Biochemist: This site on acyl-coenzyme A thioesterase 13 mixes acids, lysines and amides with a few hydrophobic side chains. How does an antibody Fv satisfy so many polar groups while displacing their water?

The target is: MCKTKFIRSFLDNILKKTNFAQCLQKLQIVSAGNGNCKAELVVSEEHLNIYGLLHGGFTSTLVDAVSTYALLTHEKNNEHKPGVSLNLNITFMKPALSGELITINARTIRVGRTEAFISIDITKNEGKDIIVNGSHIKFIGK

The starting Fv is: VH: QVQLVQSGAEVKKPGSSVKVSCKASGGDFSSSFIHWVRQAPGQGLEWIGRILPRAGLANYNQKFKGRATITADKSTSTAYMELSSLRSEDTAVYYCAREGLRKADLLDYWGQGTLVTVSS VL: QIQLTQSPSSLSASVGDRVTITCSASSSVSNMYWYQQKPGKAPKAWIYYTSKLQSGVPSRFSGSGSGTDYTLTISSLQPEDFATYYCQQVYNNPFTFGGGTKVEIK

Predicted complex (target, then binder):
């Protein structure tokens, strides 16, 4: 089930309501649905660390956010719970520079009674270069 | 193709306000930042601020915070910049400019400029 | 805020000359952006990400630099290159411009 408009609206609301989420202001939701979310971002000056490379903390925020959007679209998450993080595991493999298009792909692997498991990668160069592999375990129970 | 058309020249008295419009055509208005930049006669460029229309999220040069208000109307694809408490040093050409889709932070498209003259 | 100092503020050169314009930032930035402006016209994007030429910009133009020191170079000045060139940083708000370098033909 396509949920792209739902996720775009979710992001827009967060951007209006919290200062922290404003770092996601250039994130574009490409598609979302069925426990999956694909997003894109052109790396901008505001996303760089002191070495001029894509900041690891910002990359971790992308993993956290887009994995949550994927979970929001999963059929077994019928209450649309964003959940809270229990574990966020991120492996950084390659840098990215200002002007590079990065693609964030999140896929919900499993939705249990109290926990959800999401897989994430971030790529550049039309998927040829993996920047990040990640996993996210979220609490969605009572 | 992307085009930015601004409102016409204005003559204003000190202490008043001005609101300049910037109508965009072509491209996706809601997804790219619209910036406002001014240029006083014979002088350089000065960044005022920007807005992301889809979220109504504006950022300002602190020099203008409190006097400048940047807004966008997605239904008309139009951005606005209002500057209050005008002084003679606010006399300038005011430009809107839009970031390119795949060239982050670059002011790729520019309006024609709007001359605002502040005189007593 | 980050101040950008362009040098020279103006220059006169002959067709065919090599021209170099410098832009010095008061603290380190990640990239420099350059705009060309002709009298009575809006600025045009010219060079982005320090060294990449905007579409339609002749290959005689080049950009380079890192940290605080950036340059725009015209390898062989042509009559149509008569303009004012501005550098801009977008590393920190406010996104300041340099004071401009006016290039005139002798």
């Amino acid at each position: 089930m396509c949920k792209t408009k739902f996720i775009r609206s979710f992001l827009d609301n967060i951007l209006k309501k919290t200062n922290f989420a404003q770092c996601l202001q250039k994130l574009q939701i490409v598609s979302a649905g069925n426990g999956n979310c694909k997003a894109e971002l052109v790396v901008s000056e505001e996303h760089l660390n002191i070495y001029g490379l894509l900041h690891g903390g910002f990359t971790s925020t992308l993993v956290d956010a887009v994995s949550t959007y994927a979970l929001l679209t999963h059929e077994k998450n019928n209450e649309h719970k964003p959940g809270v993080s229990l574990n966020l595991n991120i492996t950084f493999m390659k840098p990215a520079l200002s002007g590079e298009l990065i693609t964030i792909n999140a896929r919900t692997i499993r939705v249990g009674r109290t926990e959800a498991f999401i897989s994430i990668d971030i790529t550049k160069n039309e998927g040829k270069d993996i920047i990040v592999n990640g996993s996210h375990i979220k609490f969605i129970g009572k | 193709q992307v085009q930015l058309v601004q409102s016409g020249a204005e003559v204003k008295k000190p202490g008043s306000s001005v609101k300049v419009s910037c109508k965009a055509s072509g491209g996706d208005f809601s997804s790219s930042f619209i910036h406002w930049v001014r240029q006083a006669p014979g002088q350089g460029l000065e960044w005022i601020g920007r807005i992301l229309p889809r979220a109504g999220l504006a950022n300002y040069n602190q020099k203008f915070k409190g006097r400048a208000t940047i807004t966008a109307d997605k239904s008309t694809s139009t951005a606005y910049m209002e500057l209050s408490s005008l002084r003679s040093e606010d006399t300038a050409v005011y430009y809107c400019a839009r970031e390119g889709l795949r060239k982050a932070d670059l002011l790729d498209y520019w309006g024609q400029g709007t001359l605002v003259t502040v005189s007593s | 805020q980050i101040q950008l100092t362009q040098s020279p503020s103006s220059l006169s050169a002959s067709v065919g000359d090599r021209v170099t314009i410098t832009c010095s930032a008061s603290s380190s930035v990640s990239n420099m952006y350059w705009y060309q402006q002709k009298p009575g016209k809006a600025p045009k994007a010219w060079i982005y990400y320090t060294s990449k030429l905007q579409s339609g910009v002749p290959s005689r133009f080049s950009g380079s630099g890192s940290g605080t020191d950036y340059t725009l170079t015209i390898s062989s000045l042509q009559p149509e290159d008569f303009a004012t060139y501005y550098c801009q940083q977008v590393y920190n708000n406010p996104f300041t411009f340099g004071g401009g370098t006016k290039v005139e033909i002798k």

Structural biologist: The structures and outcomes here are all computed, so experiments might show something different. Numbering runs sequentially along each chain, without an antibody numbering scheme.

Biochemist: Take heavy-chain R54H. Arg54, in CDR-H2, rests against target Asp12, forms a salt bridge with it, and hydrogen-bonds to target Gln28 and the Leu27 backbone. Briefly, what does R54H do to binding?

Structural biologist: It is predicted to impair it severely. The candidate has no reliable pose, so its contacts are unknown. Histidine is shorter and mostly neutral, and probably cannot reach both the acid and the backbone.

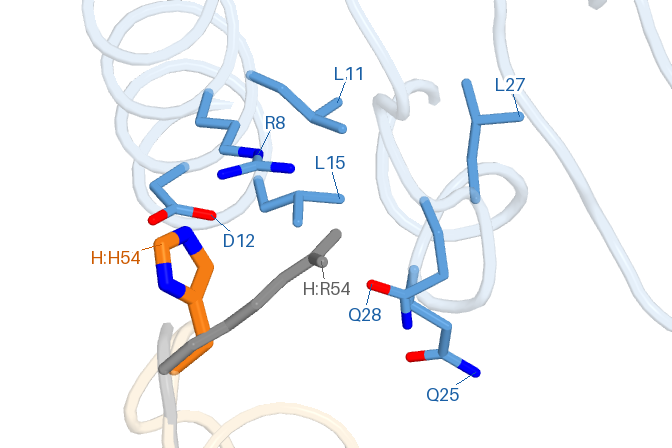
Heavy-chain R54H is overlaid on the earlier pose, with the old side chain gray, the new one orange, and target residues including Asp12, Leu27 and Gln28 blue. In every panel, a dashed line is a polar contact in that particular model; the text follows the consensus of the predictions, so the two can differ.

Biochemist: Heavy-chain Leu101, in CDR-H3, only grazes target Val42. Rate L101P: helps, hurts, or neutral?

Structural biologist: Neutral, by prediction, so the start remains the running best. Proline grazes the same valine, and the loop apparently tolerates its constrained backbone.

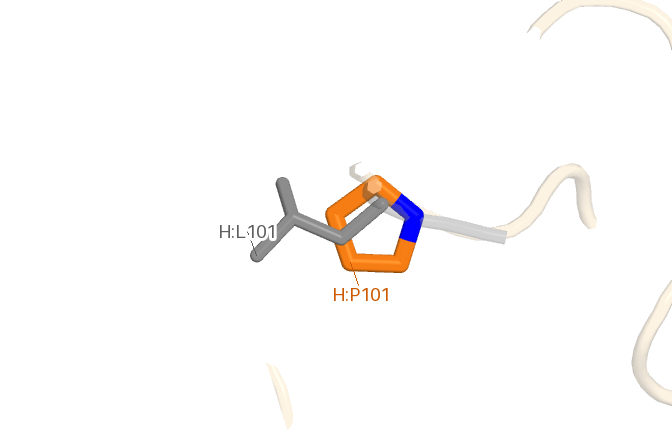
Heavy-chain L101P is shown with no target residue close enough to draw.

Biochemist: Heavy-chain Ala104, in CDR-H3, sits against target Val42 and Ser44. Does the A104Y candidate outperform the running best at binding?

Structural biologist: No, it is predicted to underperform by a wide margin, and it cannot be placed with confidence. A methyl group suits close packing, whereas a phenol ring likely finds no room.

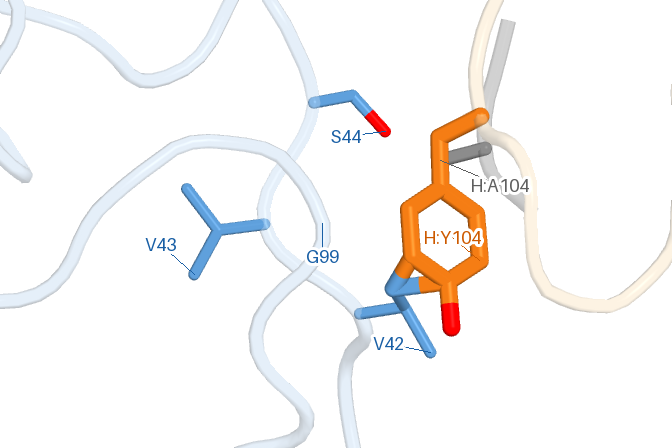
Heavy-chain A104Y is shown with target Val42, Val43, Ser44 and Gly99.

Biochemist: Light-chain Asn31, in CDR-L1, hydrogen-bonds to target Glu45 through both backbone and side chain. Would N31F bind better or worse than the running best?

Structural biologist: Worse, as modelled, with an uncertain pose. A phenyl ring cannot donate a hydrogen bond, which may leave that carboxylate less well satisfied.

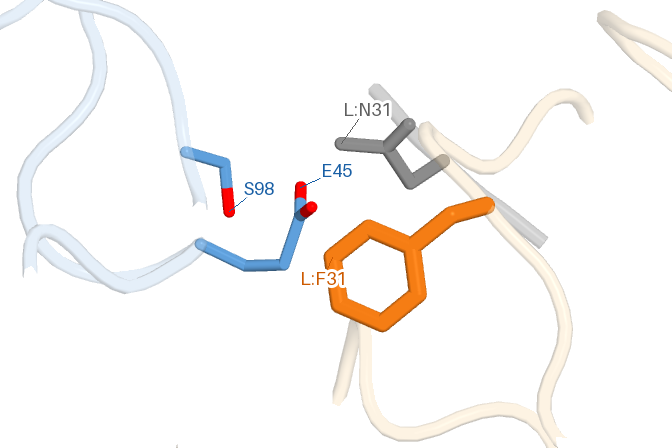
Light-chain N31F is shown with target Glu45 and Ser98.

Biochemist: Heavy-chain Arg50, in CDR-H2, forms a salt bridge with target Glu46 but also lies near the positive target Lys26. In brief, how does R50Q affect binding?

Structural biologist: It greatly impairs predicted binding, and no dependable pose emerges. Neutral glutamine would ease the repulsion, but losing the salt bridge or arginine's reach seems to cost much more.

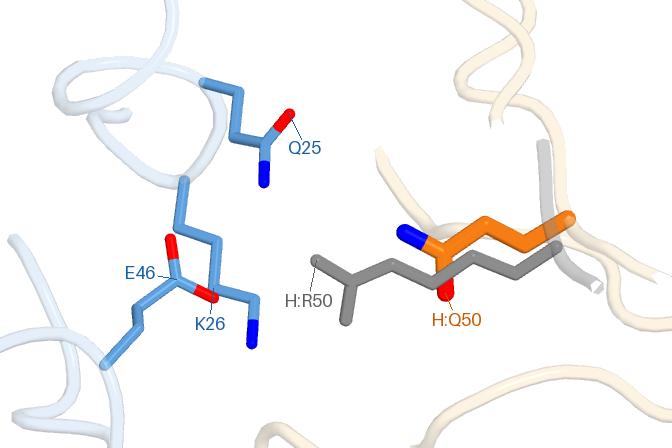
Heavy-chain R50Q is shown with target Gln25, Lys26 and Glu46.

Biochemist: Back to light-chain Asn31 and its hydrogen bonds to target Glu45. Does N31T help, hurt, or make no difference?

Structural biologist: It is expected to hurt, and the pose is unresolved. Threonine is polar yet falls short, as phenylalanine does, so the length and geometry of asparagine's amide probably matter.

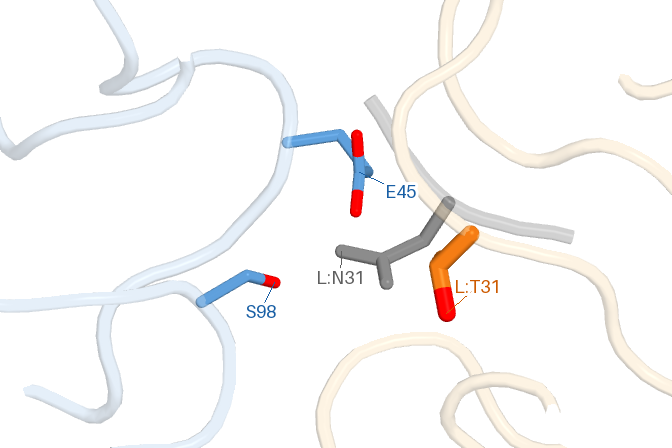
Light-chain N31T is shown with target Glu45 and Ser98.

Biochemist: Light-chain Tyr33, in CDR-L1, lies against target Glu45 and hydrogen-bonds to it. Does Y33L outperform the running best?

Structural biologist: No, its computed binding is far poorer, with no trustworthy placement. Leucine remains hydrophobic but lacks the flat ring and hydroxyl, which plausibly hold that glutamate together.

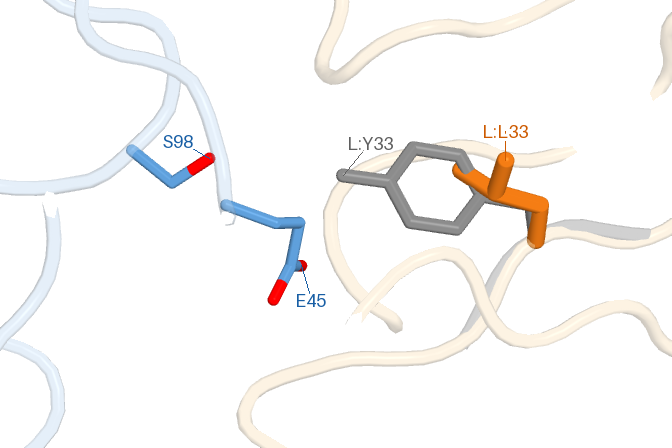
Light-chain Y33L is overlaid on the earlier pose beside target Glu45 and Ser98.

Biochemist: Heavy-chain Leu57, in CDR-H2, leans on target Gln22 and Gln25. Would L57R bind better or worse than the running best?

Structural biologist: Better, in the prediction, so L57R is carried forward. Arg57 still touches target Gln22 and now hydrogen-bonds to it, to target Asn19 and to the Lys16 backbone. A long hydrogen-bond donor seems to suit this polar patch.

Elsewhere, heavy-chain Ser31 and Arg54 lose their hydrogen bonds to target Gln28, and Arg54 shifts its packing from target Asp12 to Leu15. Heavy-chain Lys74, in the framework, also approaches the like-charged target Lys16.

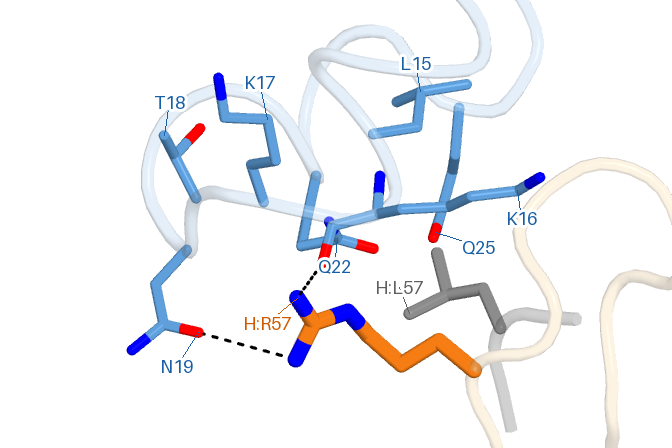
Heavy-chain L57R is shown with target residues including Lys16, Asn19, Gln22 and Gln25.

Biochemist: On that background, heavy-chain Ala104 still meets target Val42 and Ser44. Briefly, what does A104L do to binding?

Structural biologist: It sharply impairs modelled binding and leaves the pose in doubt. With aliphatic and aromatic replacements both faring so poorly, limited space is the likeliest explanation.

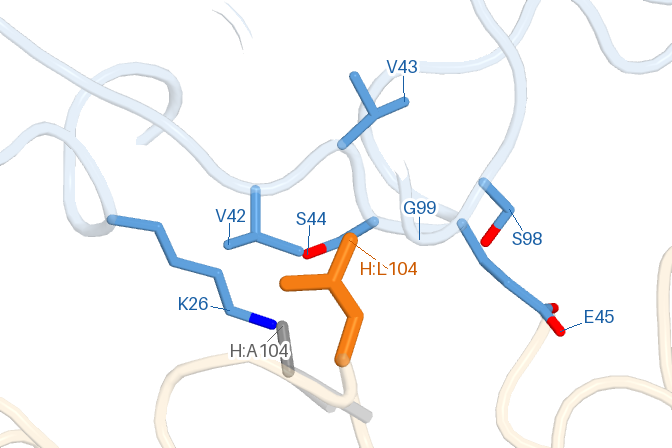
Heavy-chain A104L is overlaid on the earlier pose among target residues including Val42, Ser44 and Glu45.

Biochemist: Heavy-chain Leu101 has just its glancing contact with target Val42. How do you rate L101I?

Structural biologist: Neutral for predicted binding, so leucine stays. Isoleucine brushes the same valine, and neighbouring heavy-chain Arg102 gains contact with the target's own Leu101. Given the proline result too, this heavy-chain position appears to contribute little.

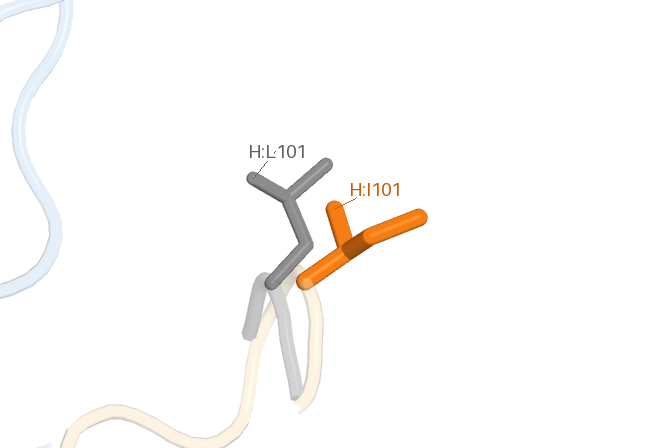
Heavy-chain L101I is shown with no target residue near enough to include.

Biochemist: Heavy-chain Ala55, in CDR-H2, now only skims target Leu15 and Lys16. Does A55S outperform the running best?

Structural biologist: Yes, it is predicted to bind better, and it joins L57R. Ser55 settles against target Leu15. Heavy-chain Arg102 gains a salt bridge to target Glu40 and contact with target Leu101, while heavy-chain Arg57 loses its hydrogen bond to target Gln22. The new hydroxyl has no evident hydrogen-bond partner on the target, so the benefit may come from a subtle reseating.

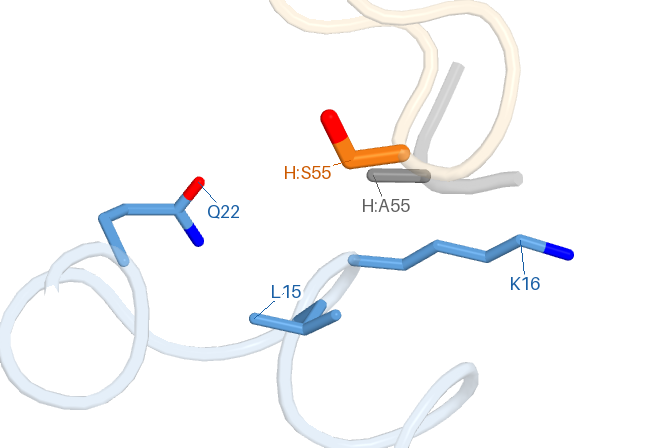
Heavy-chain A55S is shown with target Leu15, Lys16 and Gln22.

Biochemist: Light-chain Pro94, in CDR-L3, makes no consistent contact with the target. Would P94L bind better or worse than the running best?

Structural biologist: Far better, as computed, and the change is kept. Leu94 makes no lasting contact either. Light-chain Asn92 gains a hydrogen bond from its backbone to target Glu45, and heavy-chain Arg57 gains one to the backbone of target Thr18.

Heavy-chain Asp105 no longer sits near the like-charged target Glu46 or against target Ser44, and heavy-chain Ala104 loses touch with target Val42. Removing proline may let the loop relax, though the contacts alone do not explain so large a gain.

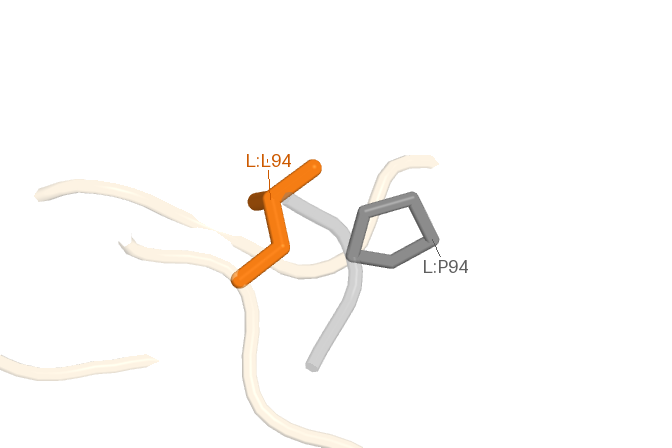
Light-chain P94L is shown with no target residue within drawing range.

Biochemist: Heavy-chain Arg57 now hydrogen-bonds to target Asn19 and the backbones of Leu15, Lys16 and Thr18, while resting on Gln22. In short, what does R57L do to binding?

Structural biologist: It impairs it in the prediction, so arginine stays. Leucine retains only the packing against target Gln22. That agrees with the forward change and suggests that the hydrogen bonds give arginine its advantage.

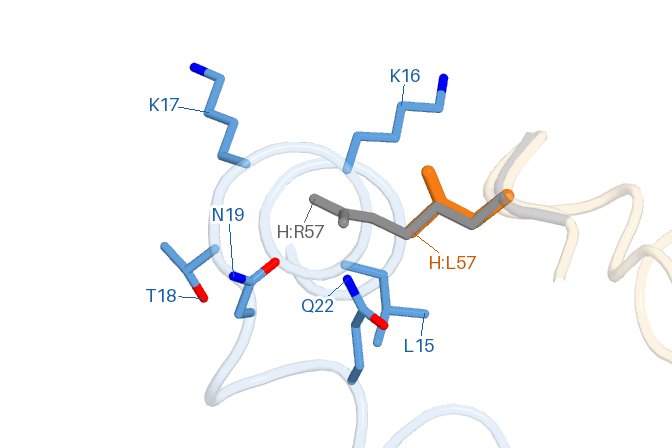
Heavy-chain R57L is shown with target residues including Leu15, Lys16, Thr18, Asn19 and Gln22.

Biochemist: Heavy-chain Arg54 now pairs with target Asp12, lies against Leu15 and hydrogen-bonds to the target backbone at Gln25 and Leu27. Rate R54V: helps, hurts, or neutral?

Structural biologist: It hurts predicted binding badly and is not kept. Valine merely touches target Asp12, and heavy-chain Arg57 loses its bond to the backbone of target Thr18. As with histidine, the missing charge and reach are the likely cause.

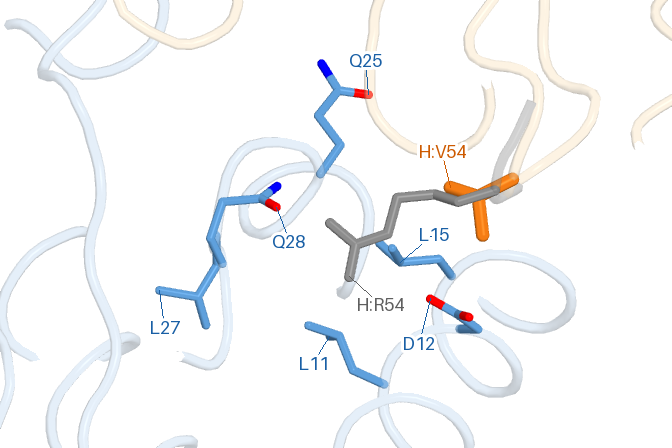
Heavy-chain R54V is shown with target residues including Asp12, Leu15, Gln25 and Leu27.

Biochemist: Which candidate is best overall?

Structural biologist: The one combining heavy-chain L57R and A55S with light-chain P94L. It is predicted to bind far better than the start, and its interface is modelled with confidence.

Its sequence is: VH: QVQLVQSGAEVKKPGSSVKVSCKASGGDFSSSFIHWVRQAPGQGLEWIGRILPRSGRANYNQKFKGRATITADKSTSTAYMELSSLRSEDTAVYYCAREGLRKADLLDYWGQGTLVTVSS VL: QIQLTQSPSSLSASVGDRVTITCSASSSVSNMYWYQQKPGKAPKAWIYYTSKLQSGVPSRFSGSGSGTDYTLTISSLQPEDFATYYCQQVYNNLFTFGGGTKVEIK

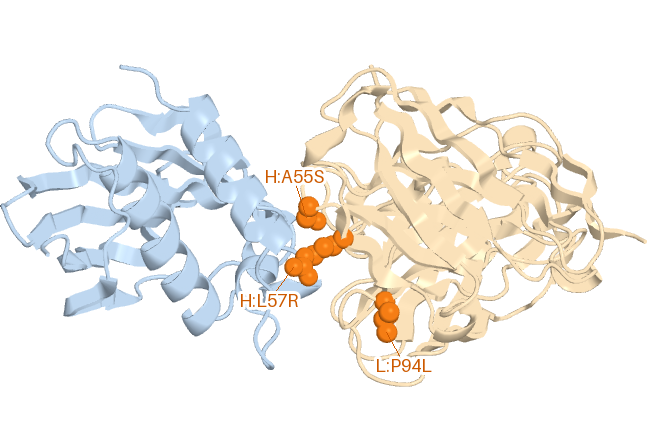
The whole final complex is shown with the target pale blue, the binder pale orange, and side chains that differ from the start as orange spheres.

Biochemist: So what does this target want from a binder?

Structural biologist: The predictions favor long, positive hydrogen-bond donors in CDR-H2: heavy-chain Arg54 for target Asp12 and nearby backbone, and heavy-chain Arg57 for the target stretch from Leu15 to Asn19. They prefer serine to alanine at heavy-chain 55, and leucine to proline at light-chain 94, which seems to act indirectly.

In the final model, heavy-chain Glu99 and Asp105 pair with target Lys26, heavy-chain Arg102 pairs with target Glu40, and heavy-chain Phe33 and Leu52 cover target Gln25, though no candidate tests those positions.

The predictions also favor keeping heavy-chain Arg50 and light-chain Asn31 and Tyr33. That evidence comes from the starting design, and their bonds to target Glu46 and Glu45 are absent from the final model. Heavy-chain 101 tolerates proline or isoleucine, but heavy-chain 104 does best small. The changes to avoid, as modelled, are added bulk there, shorter or neutral replacements for the CDR-H2 arginines, and loss of the amide or phenol in CDR-L1.